The target was the addiction module toxin RelE from Schleiferilactobacillus.

Target sequence: MATRYQFIRSRKFQEHWSNLGLSDDEYKDLTTTLTDYFRNPPANNFGRPFPGNVIEGTGGAVKYRYAIEASNEGKSSSYRVIYLIIAKDAVYFIDVYGKHTQETLSRRDKNAIRKLSRELRQ

Starting nanobody binder (both chains numbered sequentially): EVQLVESGGGLVQAGGSLGLSCSASGLNFEDLSMGWYRQAPGKQREFVARIYILDFTDYADTVKGRFTISRDNAKNTVYLQMNSLKPEDTAVYYCSSRDLDGNEYWGQGTLVTVSS

Modelled complex:
Amino acid sequence: MATRYQFIRSRKFQEHWSNLGLSDDEYKDLTTTLTDYFRNPPANNFGRPFPGNVIEGTGGAVKYRYAIEASNEGKSSSYRVIYLIIAKDAVYFIDVYGKHTQETLSRRDKNAIRKLSRELRQ
Amino acid sequence: EVQLVESGGGLVQAGGSLGLSCSASGLNFEDLSMGWYRQAPGKQREFVARIYILDFTDYADTVKGRFTISRDNAKNTVYLQMNSLKPEDTAVYYCSSRDLDGNEYWGQGTLVTVSS
């Protein structure tokens, strides 16, 4: 009876993911973490139905801080994942970058994401 | 006036490859999802592939791993690369477009014949 989530990656997300040294195992961890959150969102303040903060001007895209524990010779790392959730069950991964990268989306980038959101909701 | 023009169709042997192109004019190409559909004789038109804004893609299960959709916004062109072709891929292939208002546009089609 649990919702089955679909996760879709853009080419940009896949390229940046790989360039950051992240593997399929980390991707599975990311999708599992998001699935767990969507099914059992914390009952904290505001009752957010998704992890992360909405990016203004994007039609609902979210910036999420994805943290990896130091489990395989690495140190703990933190990444920013830009995603859009459609119809409560389709997650579109738009971009990912490291914690030291400038995180501001341009107006052009925000417009493109907003157009995508509108298109996907048709 | 809106026009979608397909090209690249033809005869190819099973296991072979073929690339289709679709040129769009009269539209703001960057704001469009572009897609490919196909229709075999006596069958309903079926979805093949679509490319959305920001180049997210979607494929029919019957073509995943064999077909690749892409586009070049500077040339107002969408492409369909078809590999590992099967006789079952024989059809007229149609380029399609949907704008942000939901209007749909169609090309006249290009015939792909896959012989055994």
């Amino acid at each position: 009876m649990a919702t089955r989530y679909q996760f879709i990656r853009s080419r940009k997300f896949q390229e940046h993911w790989s360039n950051l040294g992240l593997s399929d195992d980390e991707y599975k961890d990311l999708t599992t973490t998001l699935t767990d959150y969507f099914r059992n969102p914390p009952a904290n303040n505001f009752g957010r139905p998704f992890p992360g903060n909405v990016i203004e001007g994007t039609g609902g895209a979210v910036k999420y801080r994805y943290a990896i524990e130091a489990s395989n010779e690495g140190k703990s790392s933190s990444y920013r994942v830009i995603y859009l959730i459609i119809a409560k069950d389709a997650v579109y991964f738009i971009d990912v970058y490291g914690k030291h990268t400038q995180e501001t989306l341009s107006r052009r980038d925000k417009n493109a994401i907003r157009k995508l959101s509108r298109e996907l909701r048709q | 006036e809106v026009q979608l023009v397909e090209s690249g169709g033809g005869l190819v042997q099973a296991g072979g490859s073929l690339g289709l192109s679709c040129s769009a004019s009269g539209l703001n190409f960057e704001d469009l999802s572009m897609g490919w559909y196909r229709q075999a004789p006596g069958k309903q038109r079926e979805f093949v592939a679509r490319i959305y804004i920001l180049d997210f893609t979607d494929y029919a299960d019957t073509v995943k791993g064999r077909f690749t959709i892409s586009r070049d916004n500077a040339k107002n062109t969408v492409y369909l690369q078809m590999n590992s072709l099967k006789p079952e891929d024989t059809a007229v292939y149609y380029c399609s477009s949907r704008d942000l208002d939901g209007n749909e546009y169609w090309g006249q089609g290009t015939l792909v014949t896959v012989s055994s």

All structures and effects on binding described here were computed by a predictive model rather than measured.

## Step 1

The binder received Leu32→Phe in CDR1 and Arg98→Thr in CDR3. Leu32 had grazed target Glu119, and Arg98 had hydrogen-bonded to target Gln122. With these replacements, the target was predicted to find the binder a looser partner, and the starting design remained the parent sequence.

Phe32 brushed target Lys115, and Thr98 formed a backbone hydrogen bond with it. Binder Tyr52 gained packing on target Leu116, but binder Asp31 stopped packing on Lys115 and binder Ser33 lost its backbone hydrogen bond to Glu119. A loosened CDR1 may explain the decline.

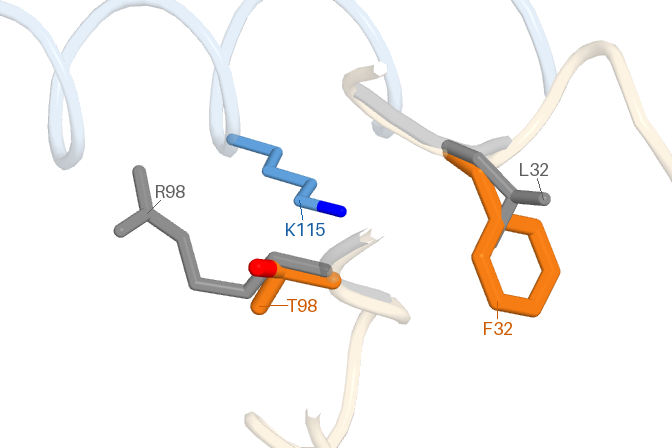
Leu32→Phe and Arg98→Thr beside target Lys115, with old side chains gray, new ones orange and target residues blue. The close-ups each come from a single predicted structure, whose polar contacts are dashed; the text counts only contacts that most of the models share.

## Step 2

Phe56→Ile in CDR2 was paired with Arg98→Leu. Phe56 had packed against target strand residues Ile8, Arg9, Tyr92, Phe93 and Ile94, loop residue Ser10 and helix residue Leu116, while Arg98 had bonded to target Gln122. Per the model, the pair probably lowered affinity sharply, and it was discarded.

No reliable binding geometry emerged. Isoleucine may have been too small for the ring's site, although the two replacements were not separated here.

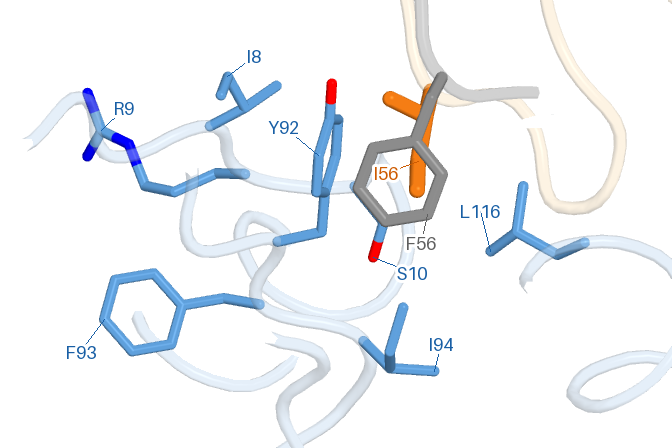
Phe56→Ile with target Ile8, Arg9, Ser10, Tyr92, Phe93, Ile94 and Leu116.

## Step 3

Tyr52→Asn and Phe56→Val replaced two CDR2 aromatics, the first resting on target Glu119 and Leu120, the second lying between the target's strands and helix. The prediction flagged a possible large affinity loss, so the parent sequence stood.

The model could not place the variant with confidence. Both side chains had shrunk, presumably giving up considerable buried surface.

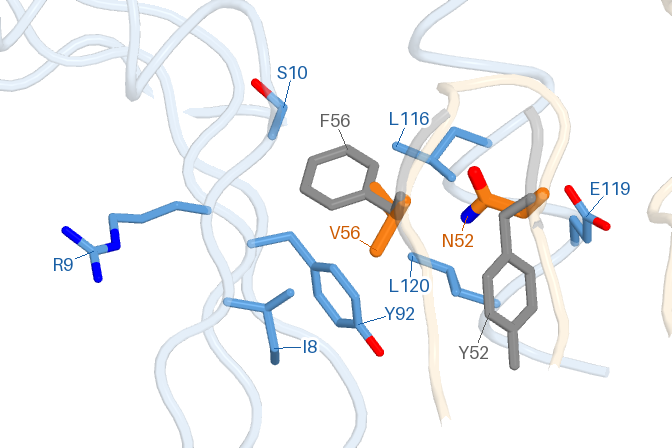
Tyr52→Asn and Phe56→Val on the parent pose, near target Ile8, Tyr92, Leu116, Glu119 and Leu120.

## Step 4

Phe56→Ser alone removed the ring lodged among target Ile8, Tyr92, Ile94 and Leu116. This pushed predicted binding steeply downward and was not kept.

The complex had no dependable arrangement. A small polar side chain probably left this largely hydrophobic site unfilled, suggesting that Phe56 anchored the binder.

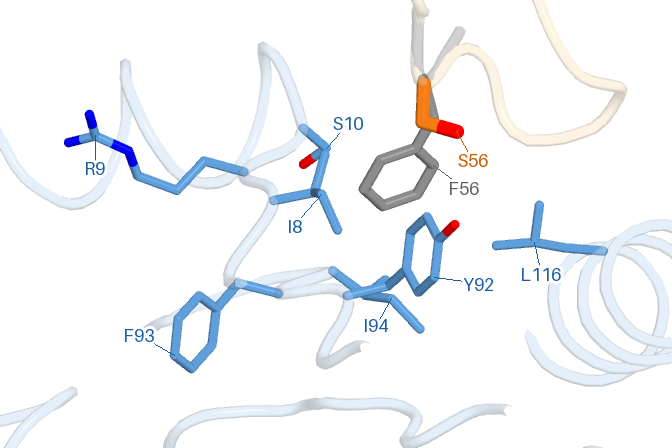
Phe56→Ser on the parent pose, among target Ile8, Tyr92, Phe93, Ile94 and Leu116.

## Step 5

Tyr52→Arg was combined with Arg98→Leu. Tyr52 had packed on target Glu119 and Leu120, and Arg98 had hydrogen-bonded to target Gln122. In silico, affinity improved over the parent sequence, and both replacements were carried forward.

Arg52 preserved the packing and added a salt bridge to Glu119. Leu98 packed on Gln122, while binder Ser33 lost its backbone hydrogen bond to Glu119. Arginine's long stem and charged tip plausibly suited this mixed nonpolar and acidic patch, but neither replacement could be credited alone.

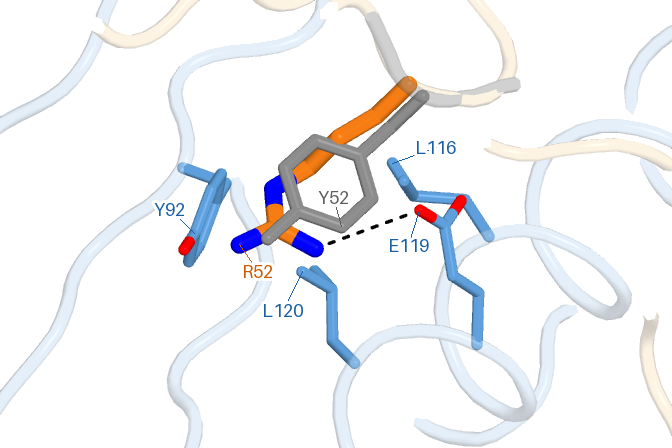
Tyr52→Arg with target Tyr92, Leu116, Glu119 and Leu120.

## Step 6

The binder was changed by Phe56→Asn and Leu100→Tyr. Phe56 had filled the site between the target's strands and helix. Leu100, in CDR3, had packed on target Lys115, Arg118 and Glu119, with backbone hydrogen bonds to Arg118 and Gln122. What followed for modelled binding was impairment, and the pair was dropped.

The binder docked differently: Asn56 bonded to the backbone of target Ala67 and Glu69 and packed on Ile68, while Tyr100 met target Lys28. These contacts apparently did not make up for leaving the original site.

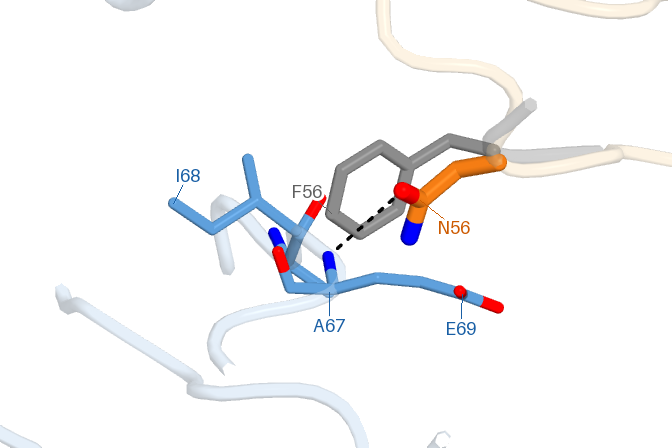
Phe56→Asn with target Ala67, Ile68 and Glu69.

## Step 7

Asp101→Leu replaced the CDR3 carboxylate that formed a salt bridge with target Arg118. The target was expected to hold this variant more loosely, and the parent sequence was retained.

Leu101 found no stable contact, the binder shifted, and binder Ile53 and Leu100 stopped packing on target Glu119. A nonpolar side chain likely gave Arg118 nothing to pair with.

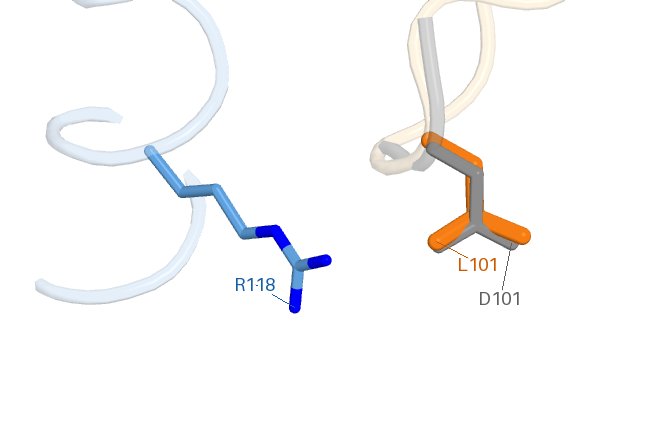
Asp101→Leu with target Arg118.

## Step 8

Arg52→Trp and Leu100→Tyr placed aromatics at two positions facing the target helix. Arg52 had salt-bridged target Glu119 and packed on Leu120, and Leu100 had rested on target Lys115, Arg118 and Glu119. According to the model, affinity probably fell greatly, and neither replacement was adopted.

No trustworthy complex was obtained. Either ring may have fitted poorly against the helix.

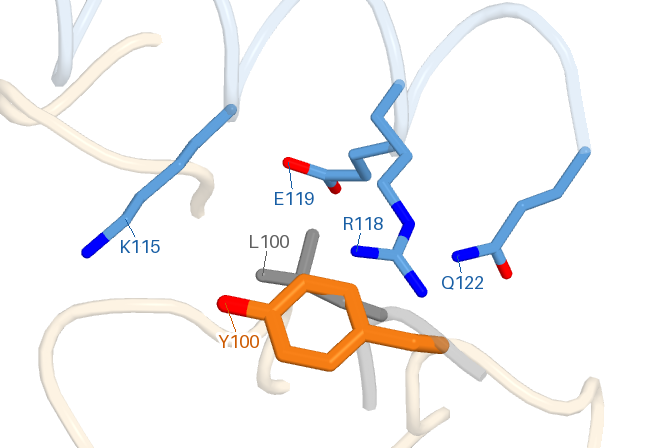
Leu100→Tyr on the parent pose, with target Lys115, Arg118, Glu119 and Gln122.

## Step 9

Leu100→Asn introduced a similarly sized polar residue where leucine had lain against target Lys115, Arg118 and Glu119. The calculation signalled a possible major loss of affinity, leaving the parent sequence unchanged.

Asn100 made no lasting contact. Binder Asp55 gained a salt bridge to target Arg11, but binder Asp31 lost its packing on Lys115, and binder Ile53 lost packing on target Leu116 and a backbone hydrogen bond to Glu119. Leucine had probably steadied the interface by covering the aliphatic stems of those charged helix residues.

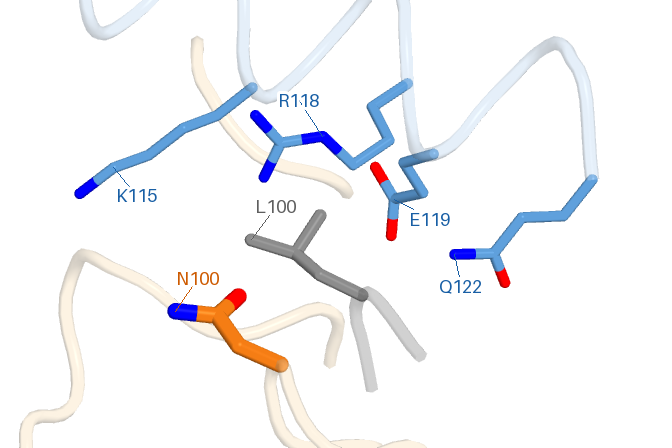
Leu100→Asn with target Lys115, Arg118, Glu119 and Gln122.

## Step 10

Ser33→Arg lengthened a CDR1 residue that had both hydrogen-bonded to and packed on target Glu119. The replacement drove predicted binding strongly upward and entered the parent sequence.

Arg33 packed on Glu119, but the hydrogen bond was gone and no salt bridge replaced it. The contacts therefore did not explain the gain, although positive charge near the glutamate may have helped.

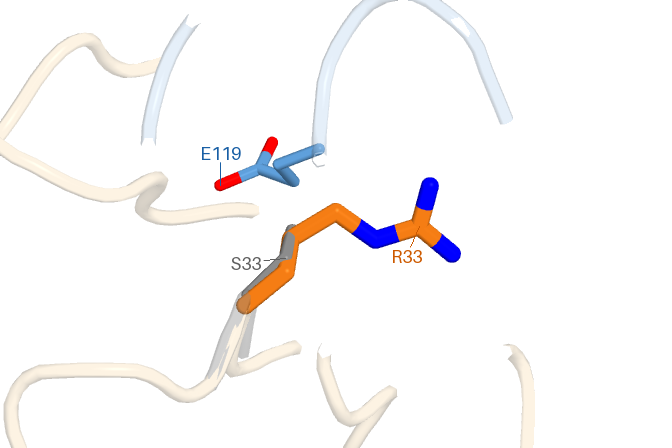
Ser33→Arg with target Glu119.

## Step 11

Asp99→Phe and Leu100→Met altered adjacent CDR3 residues. Asp99 had made a backbone hydrogen bond to target Gln122, and Leu100 had engaged target Lys115, Arg118, Glu119 and Gln122. Computed affinity declined markedly relative to the parent sequence, which was kept.

The variant's placement was uncertain. Methionine is also hydrophobic, so leucine's shape may have mattered, or Phe99 may have disturbed the loop.

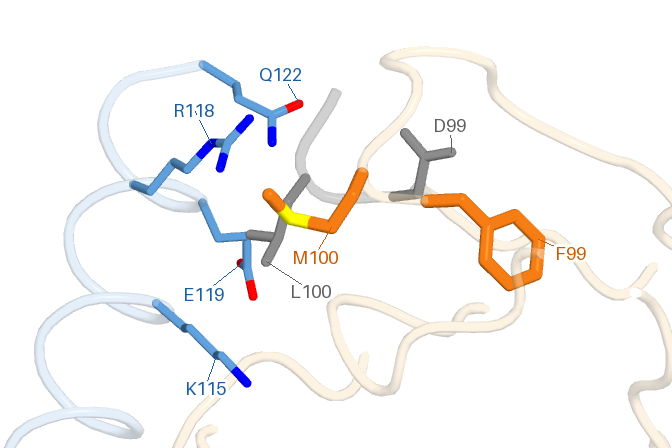
Asp99→Phe and Leu100→Met on the parent pose, with target Lys115, Arg118, Glu119 and Gln122.

## Step 12

The binder was modified by Arg33→Asn and Phe56→Leu, at residues that had packed on target Glu119 and in the site beside the target's strands, respectively. The predicted consequence was severe impairment, and both were rejected.

The model settled on no credible pose. Reduced reach at position 33 and loss of the flat ring at position 56 could each have contributed.

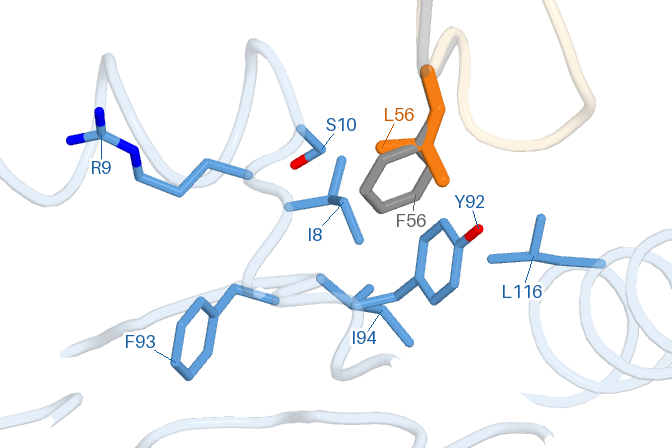
Phe56→Leu on the parent pose, among target Ile8, Tyr92, Phe93, Ile94 and Leu116.

## Step 13

Arg52→Tyr restored the starting residue, alongside Leu54→Ile in CDR2. Arg52 had packed on target Glu119 and Leu120 and salt-bridged the former, while Leu54 had packed on target Ala112, Ile113 and Leu116. The variant was predicted to be a much looser partner for the target and was set aside.

Both positions kept their packing, but the salt bridge vanished. Binder Asp55 gained packing and a salt bridge with target Arg11, whereas binder Leu98 and Asp99 lost their contacts with target Gln122, and binder Leu100 stopped packing on target Arg118. The weakened CDR3 grip may account for the drop, whichever replacement caused it.

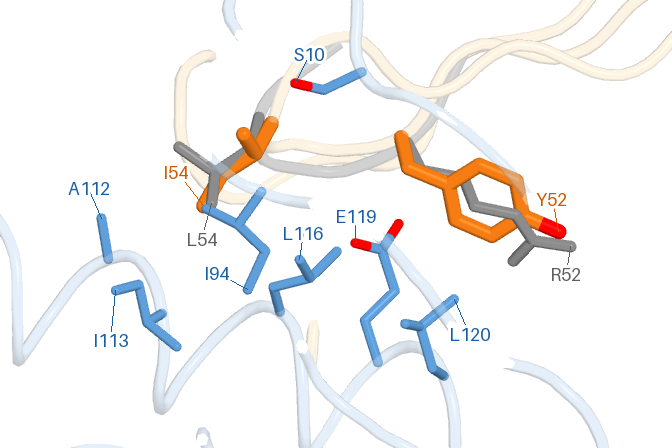
Arg52→Tyr and Leu54→Ile with target Ala112, Ile113, Leu116, Glu119 and Leu120.

## Step 14

Phe56→Ile was now made alone, again at the ring contacting target Ile8 to Ser10, Tyr92 to Ile94 and Leu116. In the model, it probably reduced affinity drastically, and Phe56 stayed.

No well-defined complex resulted. Hydrophobicity alone thus seemed insufficient, and the site likely required the breadth of the aromatic ring.

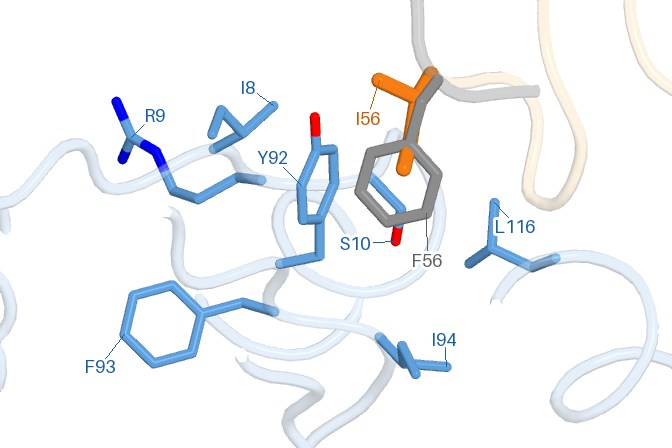
Phe56→Ile on the parent pose, among target Ile8, Tyr92, Phe93, Ile94 and Leu116.

## Step 15

Arg52→His and Asp101→Glu changed the binder's salt-bridge partners for target Glu119 and Arg118, respectively. The pair was flagged as possibly neutral for predicted affinity and was not carried forward.

His52 hydrogen-bonded to Glu119 and still packed on it and on target Leu120. Glu101 only skimmed Arg118 and target Gln122. A backbone hydrogen bond to Gln122 was gained by binder Gly102 and lost by binder Leu100. Neither salt bridge appeared indispensable when these polar residues stood in.

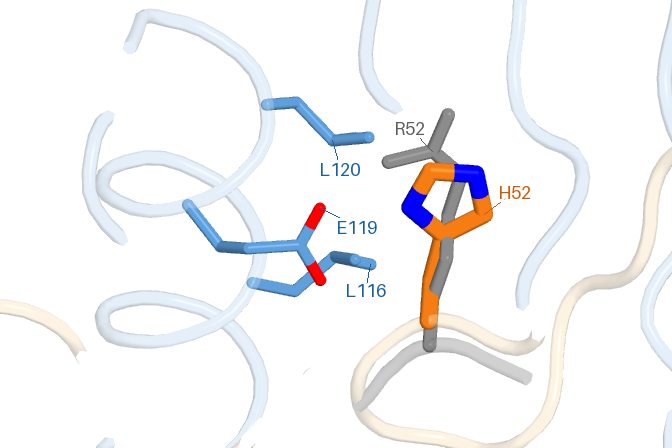
Arg52→His with target Leu116, Glu119 and Leu120.

## Step 16

Asp99→Thr and Leu100→Phe replaced residues that had both made backbone hydrogen bonds to target Gln122, with Leu100 also packing along the target helix. Together they sent modelled binding far downward and were discarded.

The binder could not be positioned reliably. A ring at position 100 may have been too bulky, as with tyrosine, though neither aromatic was tested alone.

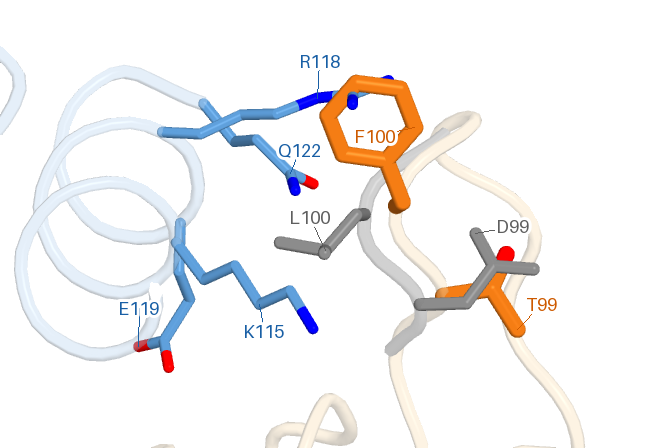
Asp99→Thr and Leu100→Phe on the parent pose, with target Lys115, Arg118, Glu119 and Gln122.

## Step 17

Leu54→Ala trimmed the side chain that had packed on target Ala112, Ile113 and Leu116. In silico, affinity fell well below that of the parent sequence, so Leu54 was retained.

Ala54 made only glancing contact with target Ser10 and Leu116, and binder Leu100 lost its backbone hydrogen bond to target Gln122. A methyl group was probably too short to cover this hydrophobic face of the helix.

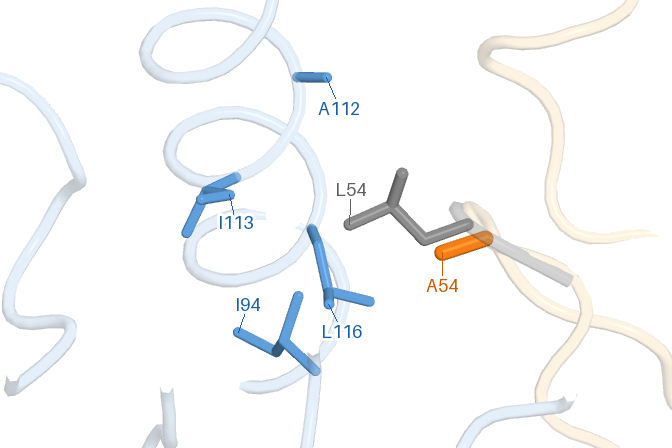
Leu54→Ala with target Ile94, Ala112, Ile113 and Leu116.

## Step 18

CDR3 was altered by Asp101→Asn and Gly102→Arg. Asp101 had salt-bridged target Arg118, and Gly102 had lightly touched target Gln122. No net effect on binding was predicted, and the parent sequence was unchanged.

Asn101 hydrogen-bonded to Arg118 and Arg102 packed on Gln122, while binder Leu98 lost its packing on Gln122 and binder Leu100 its backbone bond there. The gains and losses may have cancelled.

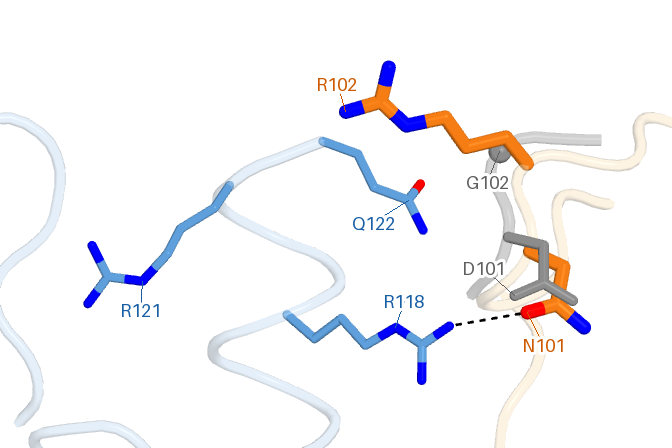
Asp101→Asn and Gly102→Arg with target Arg118, Arg121 and Gln122.

## Final design

The best design was that of step 10, carrying Ser33→Arg, Tyr52→Arg and Arg98→Leu. It was predicted to bind far better than the starting design, with a confidently modelled interface.

Final sequence: EVQLVESGGGLVQAGGSLGLSCSASGLNFEDLRMGWYRQAPGKQREFVARIRILDFTDYADTVKGRFTISRDNAKNTVYLQMNSLKPEDTAVYYCSSLDLDGNEYWGQGTLVTVSS

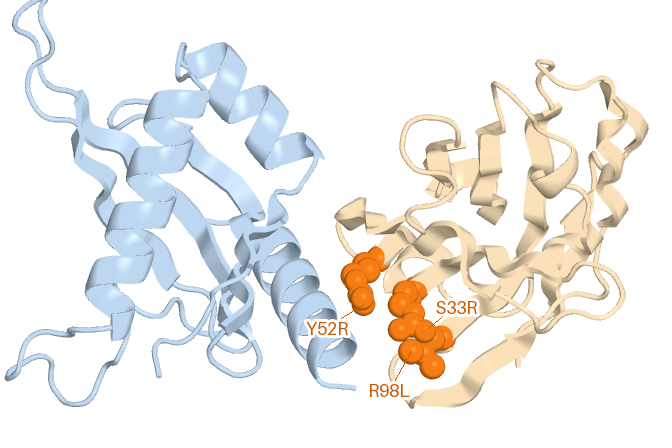
The final complex, with the target pale blue, the binder pale orange and side chains differing from the start as orange spheres.

The predictions favored a binder that gripped the target helix from Ala112 to Leu120 and reached the adjoining strands. Three hydrophobic binder residues appeared to carry the interface: Phe56 between strands and helix, Leu54 on target Ala112, Ile113 and Leu116, and Leu100 on target Lys115, Arg118 and Glu119. Every variant altering one of them fared worse, although many carried a second replacement.

Around target Glu119, the predictions favored arginine at binder position 33 and a polar partner at position 52, either arginine or, in one paired variant, histidine. Binder position 101 was best kept polar opposite target Arg118. Binder Asp31 and Ile53 against target Lys115, and binder Leu98 and Asp99 against target Gln122, completed the interface. The changes most clearly disfavored were a small or aliphatic residue in place of Phe56, truncation of Leu54, a polar residue at position 100 and a nonpolar one at position 101.